The target is a carrier domain-containing protein from a Candidatus Kaiserbacteria bacterium.

Target sequence: MKSYDEIVSEVKELIALKFNFPLEEIQPSSNISTLAKDSIQLFELLLSFEQYYQMEAAYEDVVQMHTVEDVTKYLAKNKYGVTQ

Starting nanobody (VHH), numbered sequentially like the target: EVQLVESGGGLVQPGGSLRLSCAASGFTSSPDVMAWFRQAPGKEREFVAESKRGGRPKYGASVVGRFTMSRDDSKNTVYLQMNSLRAEDTAVYYCAALDYLGEGTFAIYWGQGTLVTVSS

Co-folded model of the target and the binder:
């Protein structure tokens, strides 16, 4: 199915699209809330991820995810059953 | 034309309760997601609660256990029952509606807000 690296790339692309932020400036260590303009963008990104990946994330889990890598690990584990 | 009108804000004592309503109009069908946000003076807008059509509500950590969101799709109205109110709950509360447009994109509509003041 998808590799971990493919998930990383997709997460970066979604963030770049939703935040209108340069893709090349997003790294796995990037803090997503720092990239966002406000909490509204963060909420929209969550909904976009859920729609794109056909899943529902508990808000309690979302608030624990800070970086691109955190989101990637969550998706890899909970959607695809893949580890790095 | 899409409109969201909040109501039910006011002055309440700590420990008290308020029920907010948000009437949505101008949608072809019930919005995919309805949500509540709030903004206290000098702070950014904060997520409070959301409800997807047909789903169970989800809450922000600061309000879980105290606030209850409900949704009446037949009236295109959402409610926020706020119990055990605290001074830090003082804010303008905003209703939001989100409709999926495809390709990971949502249209977002906001109400004008209703003020809740929790004060002795």

All structures and mutational effects described here are computed predictions rather than measurements.

## Variant 1: G104L

Binding to the target under G104L is predicted to improve. The CDR3 glycine offers only a backbone hydrogen bond to target S48. Leucine rests against target L14, S48 and Y52, and its backbone bonds to target K18 instead. The gain plausibly comes from covering a partly hydrophobic patch that glycine leaves bare. This variant becomes the current lead.

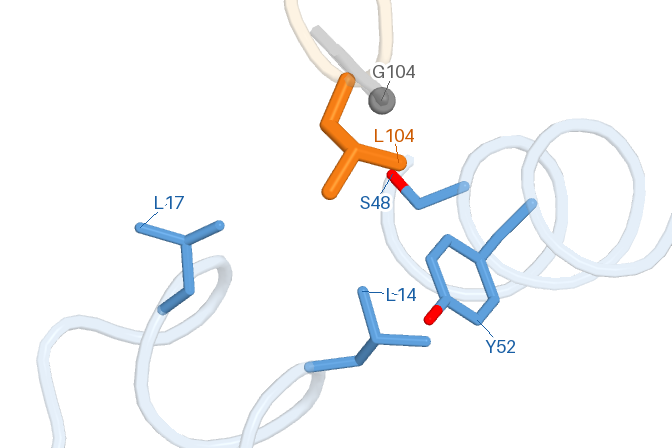
G104L near target L14, L17, S48 and Y52, with the old side chain gray, the new one orange and target residues blue. Here and below, any dashes link polar atoms that lie close in one sampled model; the description keeps to bonds found in a majority of the models.

## Variant 2: K58H

The K58H variant is expected to keep its affinity. In CDR2, lysine forms salt bridges with target E50 and E56 and a hydrogen bond to the backbone of target A57. Histidine gives these up but lies against target E56 and hydrogen-bonds to it, which may compensate. The current lead is unchanged.

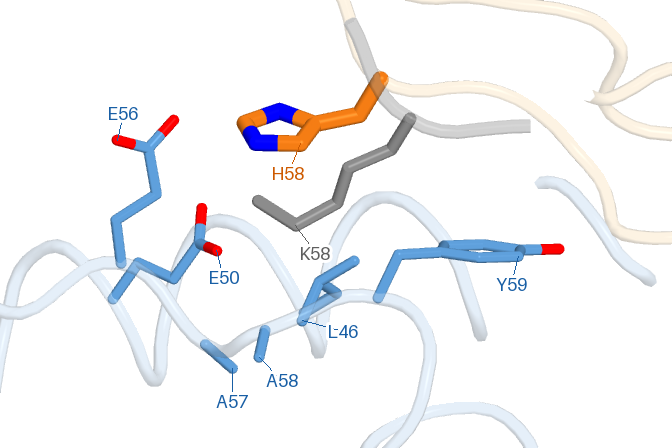
K58H with target L46, E50, E56, A57, A58 and Y59.

## Variant 3: V33A and F106L

Carrying V33A and F106L, the modelled complex appears less stable than the current lead. Both original residues touch target L47. Alanine in CDR1 makes no consistent contact, while leucine in CDR3 keeps L47 and adds target E44. Smaller side chains may cover this hydrophobic surface less well, but their effects cannot be separated. Neither is kept.

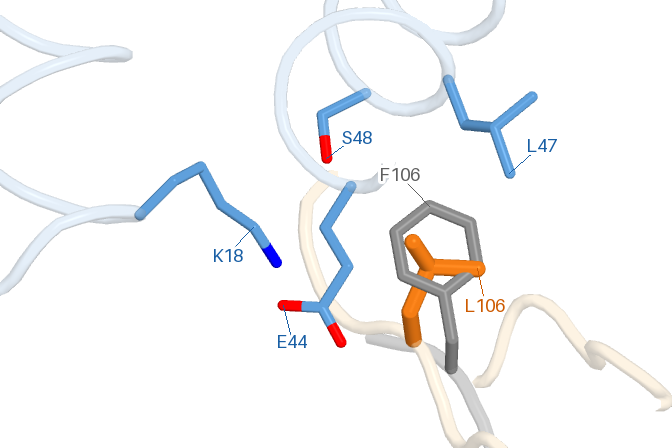
F106L with target K18, E44, L47 and S48.

## Variant 4: K52Y and F106L

The predicted outcome for K52Y with F106L, relative to the current lead, is a large loss. Beforehand, binder K52 in CDR2 forms a salt bridge with target E50, and binder F106 meets target L47. The variant cannot be placed reliably on the target, so its contacts are unknown. Losing the charge pair could contribute, although F106L may share responsibility. Both are discarded.

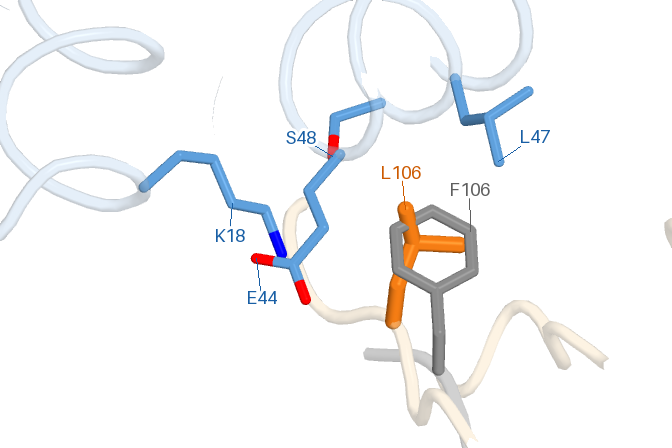
F106L shown with target K18, E44, L47 and S48.

## Variant 5: F106W

For F106W, predicted binding is up. Phenylalanine contacts only target L47, whereas tryptophan extends across target L47, S48 and Q51. The broader indole ring probably covers more of this helix face while retaining the hydrophobic contact. F106W joins G104L in the current lead.

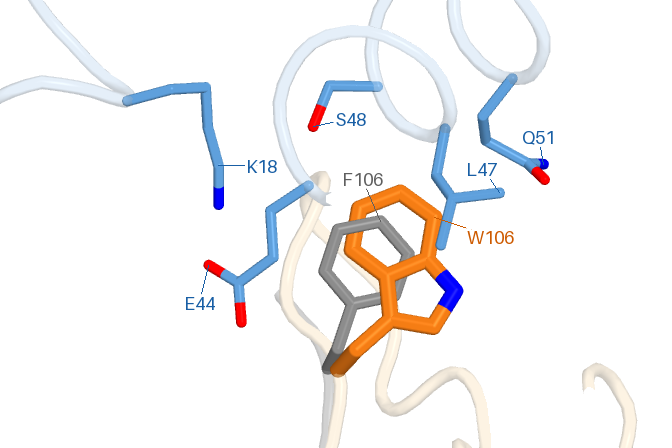
F106W with target K18, E44, L47, S48 and Q51.

## Variant 6: L98G

Binding under L98G is predicted to be impaired. The CDR3 leucine sits against target F43, and glycine has no stable contact to replace this. Binder W106 also loses target S48 and Q51, and framework F47 loses its backbone hydrogen bond to target S39. Leucine may therefore support the surrounding interface as well as cover F43, and it is retained.

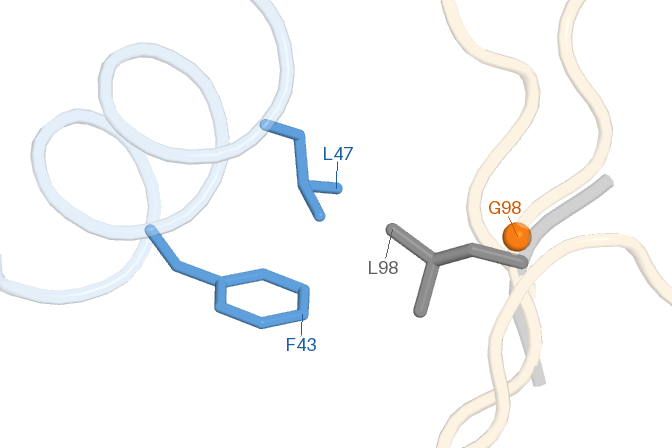
L98G with target F43 and L47.

## Variant 7: Y100H and L104Y

The variant combining Y100H and L104Y loses much of its predicted affinity. Binder Y100 in CDR3 lies against target Q51, which histidine only grazes. Tyrosine at 104 keeps the backbone bond to target K18 and the contacts with target Q51 and Y52, but loses target S48. Binder W106 also parts from Q51. Poorer coverage of that glutamine is a possible cause, though neither mutation is isolated. The current lead stands.

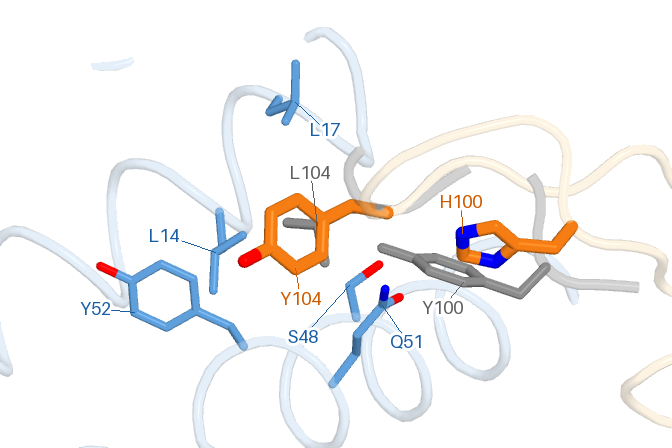
L104Y and Y100H with target L14, L17, S48, Q51 and Y52.

## Variant 8: T105H

Carrying T105H, the complex is predicted to be about as stable as the current lead. Threonine and histidine at this CDR3 position both make only marginal contact with target K18, suggesting that the side chain contributes little. Neighbouring binder W106 trades its packing against target S48 and Q51 for a hydrogen bond to S48. The mutation is not adopted.

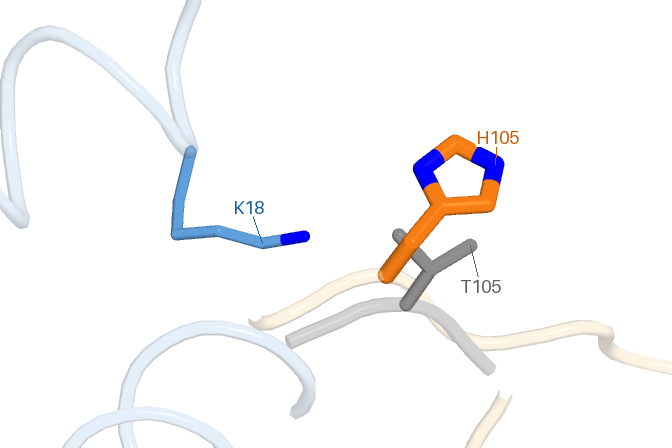
T105H with target K18.

## Variant 9: L98R

The computed outcome for L98R is a large loss against the current lead. Leucine contacts target F43, but the arginine variant yields no trustworthy binding arrangement. A long, charged side chain would probably be costly to bury at this hydrophobic site, although there are no modelled contacts to confirm it. Leucine stays.

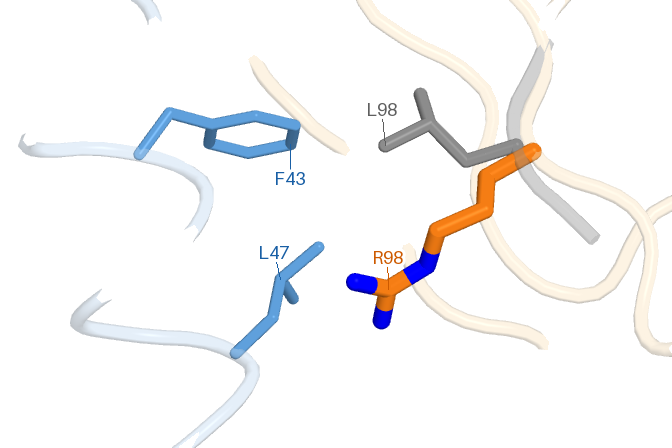
L98R, laid onto the earlier design's pose, with target F43 and L47.

## Variant 10: V33M and W106Y

With V33M and W106Y, predicted binding is sharply down. Methionine keeps valine's contact with target L47 and adds target F43. Tyrosine also keeps L47, but loses tryptophan's reach to target S48 and Q51. That narrower coverage fits the earlier advantage of tryptophan over phenylalanine, yet crowding by methionine cannot be excluded. Neither mutation is carried forward.

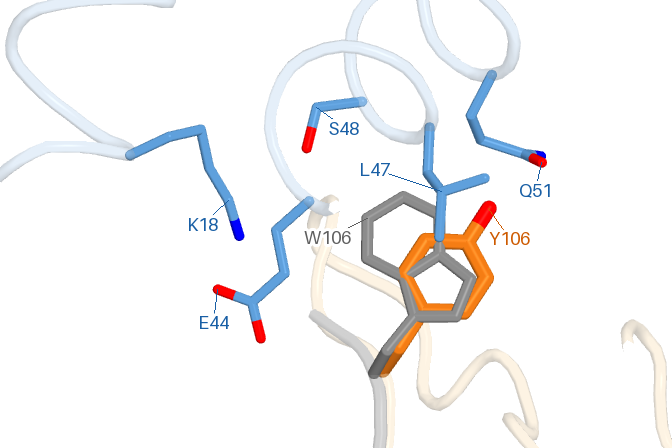
W106Y with target K18, E44, L47, S48 and Q51.

## Variant 11: E50S and K58H

Binding under E50S and K58H is predicted to improve. At binder position 50 in CDR2, serine preserves glutamate's contact with target F43. Histidine at 58 gives up lysine's salt bridges to target E50 and E56, keeps the contact with target L46 and the bond to the target A57 backbone, and adds target Y59 and V62. Binder V33 now reaches F43 too.

K58H alone made little difference in an earlier background, so the gain may depend on the serine or on the pairing. Removing a carboxylate beside F43 could ease its burial and leave room for histidine to settle differently. Both mutations enter the current lead.

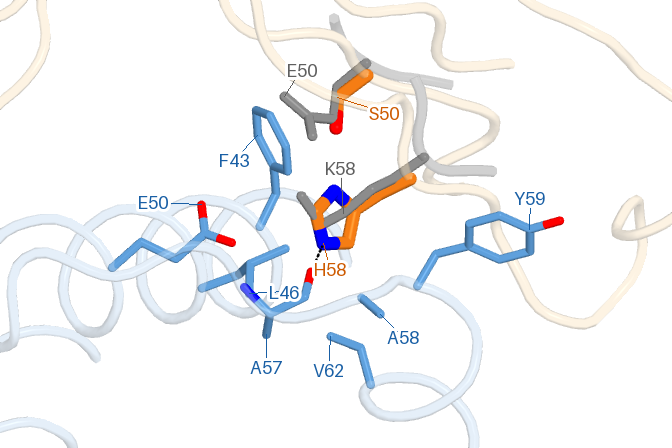
K58H and E50S with target F43, L46, E50, A57, A58, Y59 and V62.

## Variant 12: R56F

The R56F variant is predicted to gain affinity. The CDR2 arginine only brushes target E56, while phenylalanine lies along the target loop at E56, A57 and A58. Binder K52 gains a salt bridge to E56, and framework R45 gains a backbone hydrogen bond to target S39, although framework F37 loses contact with S39. Despite the nearby acid, a flat ring seems to suit this loop better than a loosely placed positive charge. R56F is added to the current lead.

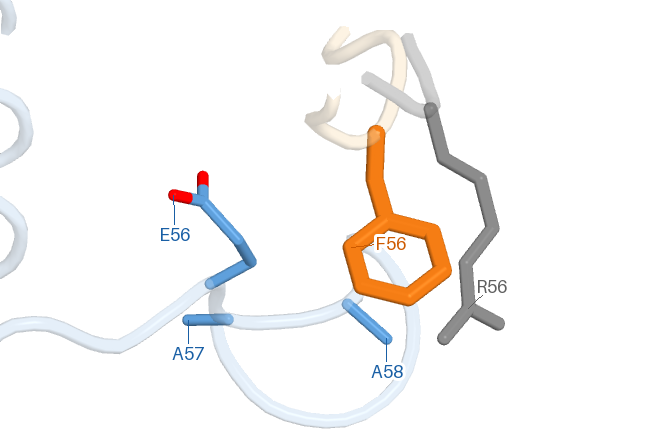
R56F with target E56, A57 and A58.

## Variant 13: F56M and Y59E

Carrying F56M and Y59E, the modelled complex appears far less stable than the current lead. Methionine replaces the ring's contacts along target E56, A57 and A58 with a backbone hydrogen bond to E56. Binder position 59 in CDR2 stays at the fringe of target Y59 with either residue. The bonds from binder R45, K52 and H58 to target S39, E56 and A57, respectively, disappear. Losing the ring or adding an acid near an acidic surface could each be responsible, and both mutations are dropped.

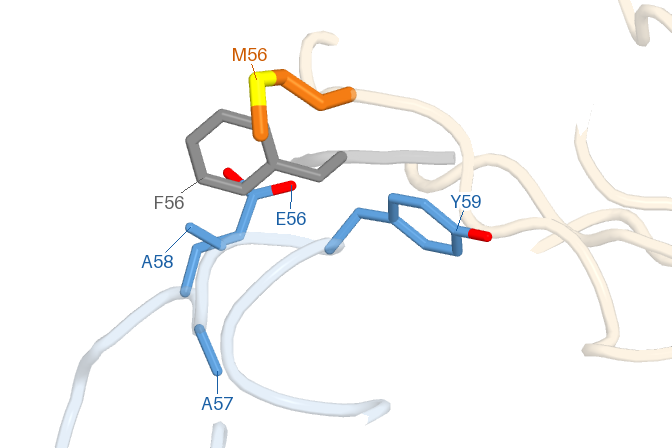
F56M with target E56, A57, A58 and Y59.

## Variant 14: H58R

The predicted outcome for H58R is a large loss relative to the current lead. Arginine keeps histidine's contacts with target L46 and Y59 and its bond to the target A57 backbone, and adds a salt bridge to target E50. However, it loses target V62, binder K52 loses its bridge to target E56, and binder F56 comes away from E56 and A57. The longer side chain appears to disturb its CDR2 neighbours more than the new charge pair can repay. Histidine is retained.

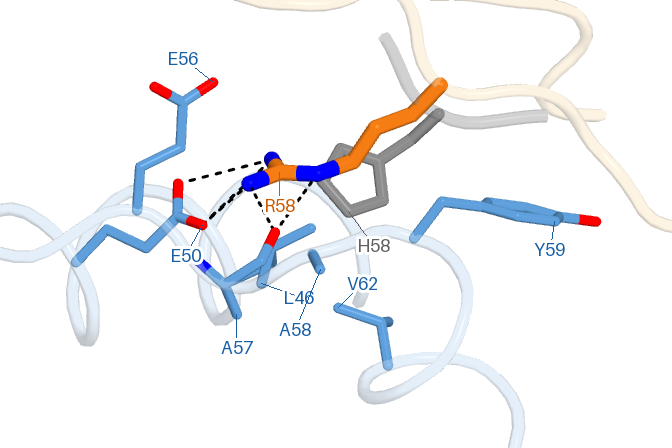
H58R with target L46, E50, E56, A57, A58, Y59 and V62.

## Variant 15: A35L and G54I

For A35L with G54I, computed binding is steeply down. Leucine in CDR1 touches target F43 as alanine does, but binder V33 and F37 lose that ring, and binder R45 loses its bond to target S39. In CDR2, glycine skims target E56, whereas isoleucine has no lasting contact. Leucine may crowd the space around F43, or isoleucine may strain a loop that needs glycine's flexibility. The current lead keeps both original residues.

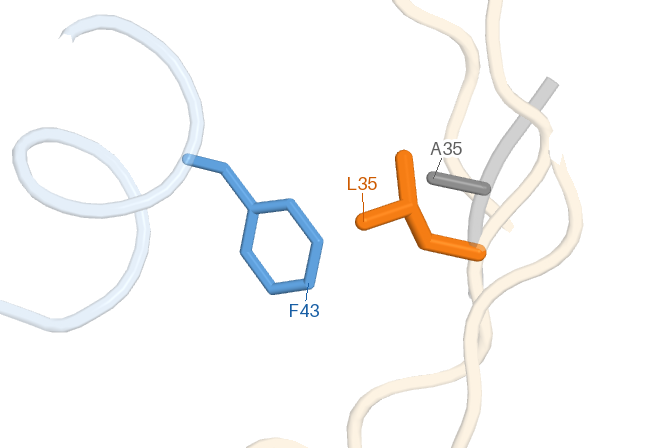
A35L with target F43.

## Variant 16: F56R and W106F

Binding under F56R and W106F is predicted to be severely impaired. Arginine forms a salt bridge with target E60 but abandons the contacts along target E56, A57 and A58, and binder K52 loses its bridge to E56. Phenylalanine at 106 retains target L47 without reaching target S48 or Q51. Each mutation reverses an individually favorable change, so both probably contribute. Neither is kept.

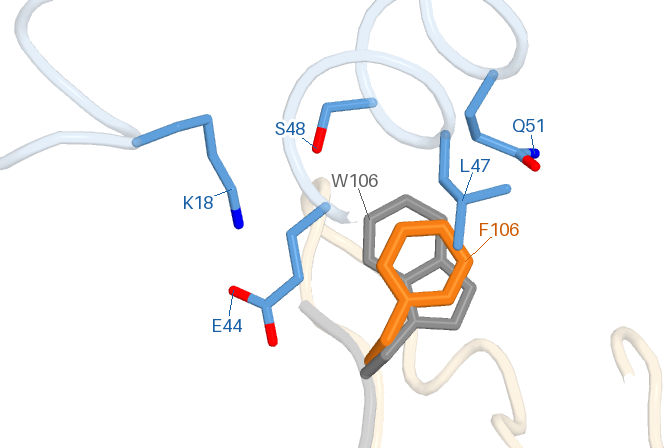
W106F with target K18, E44, L47, S48 and Q51.

## Variant 17: L104V

The L104V variant is expected to keep its affinity. Like leucine in the current lead, valine contacts target Q51 and Y52 and bonds through its backbone to target K18. It also touches target S48. A smaller branched hydrophobic residue seems sufficient here, but with no clear advantage, leucine remains.

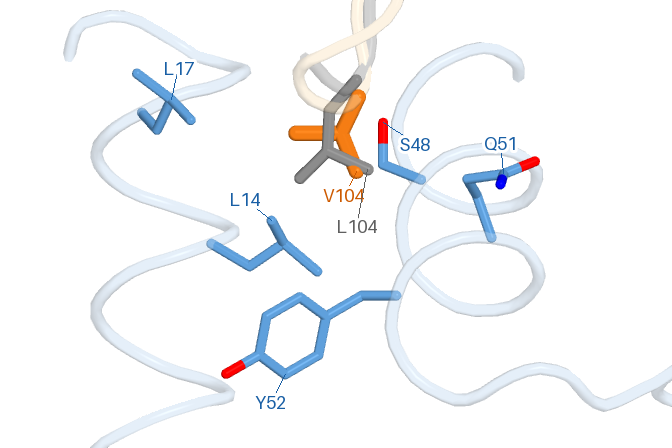
L104V with target L14, L17, S48, Q51 and Y52.

## Variant 18: L98W

Carrying L98W, the complex is predicted to be less stable than the current lead. Tryptophan keeps leucine's contact with target F43, adds target E44 and L47, and hydrogen-bonds to E44. Elsewhere, binder W106 shifts its contacts, binder K52 loses its bridge to target E56, and binder F56 loses target A57. The bulky ring may gain local contact at the expense of the overall fit. The mutation is not adopted.

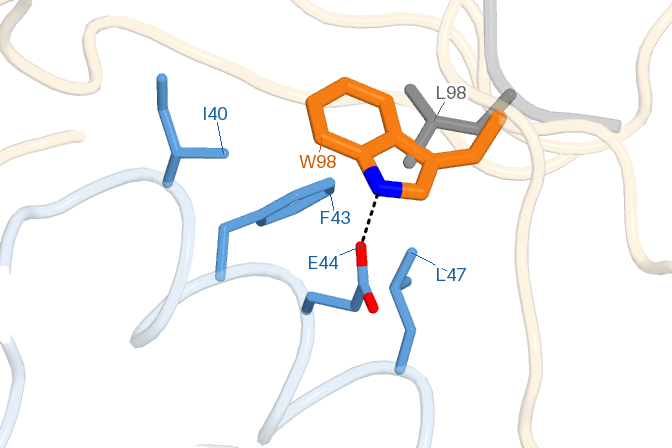
L98W with target I40, F43, E44 and L47.

## Variant 19: T105V

The predicted outcome for T105V, compared with the current lead, is essentially a tie. Valine, like threonine, is barely within reach of target K18. Exchanging a hydroxyl for a methyl group thus matters little, consistent with the histidine result at this peripheral position. Threonine stays.

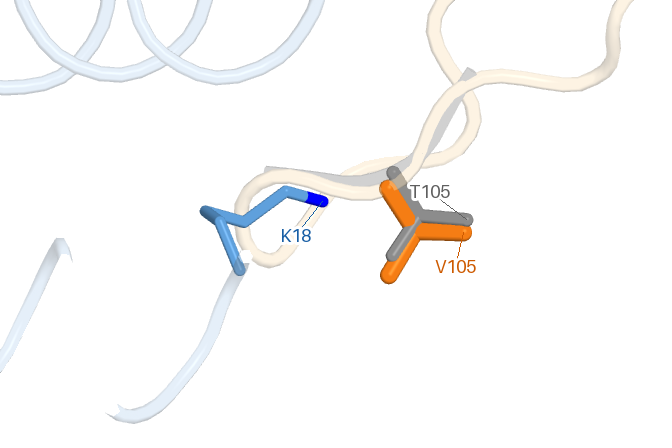
T105V with target K18.

## The resulting design

The best design is variant 12, which carries E50S, R56F, K58H, G104L and F106W. It is predicted to bind far better than the starting nanobody, and its interface is modelled with confidence.

Final sequence: EVQLVESGGGLVQPGGSLRLSCAASGFTSSPDVMAWFRQAPGKEREFVASSKRGGFPHYGASVVGRFTMSRDDSKNTVYLQMNSLRAEDTAVYYCAALDYLGELTWAIYWGQGTLVTVSS

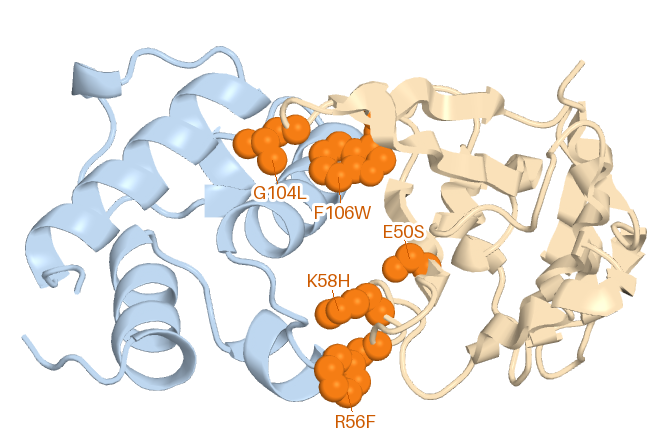
The whole final complex, with the target pale blue, the binder pale orange and side chains that differ from the start as orange spheres.

## What the target wants from a binder

The predictions favor a close-fitting, uncharged surround for target F43, supplied by binder V33, A35, F37, F47, S50 and L98. Leucine is preferred at 98 over glycine, arginine and tryptophan, suggesting that both size and hydrophobicity matter. Alongside, framework F37 and W110 cover target I40, and the backbones of binder R45 and F47 bond to target S39.

Along target L47, S48, Q51 and Y52, the predictions favor broad coverage by CDR3, with tryptophan at 106 and leucine or valine at 104. Binder Y100 adds contact with Q51, while position 105 tolerates both substitutions tried.

In CDR2, they favor phenylalanine at 56 against the target loop from E56 to A58, and histidine at 58, accompanied by serine at 50, against target L46, Y59 and V62. Binder K52 supplies the positive charge for target E50 and E56.

The changes to avoid are smaller side chains at 106, a cavity, charge or excess bulk at 98, and arginine at 56 or 58, even where it offers a salt bridge. Substitutions at binder positions 33, 35, 52, 54, 59 and 100 appear only in unfavorable pairs, so their individual costs remain uncertain. Overall, the predictions favor side chains that cover the target without displacing their neighbours.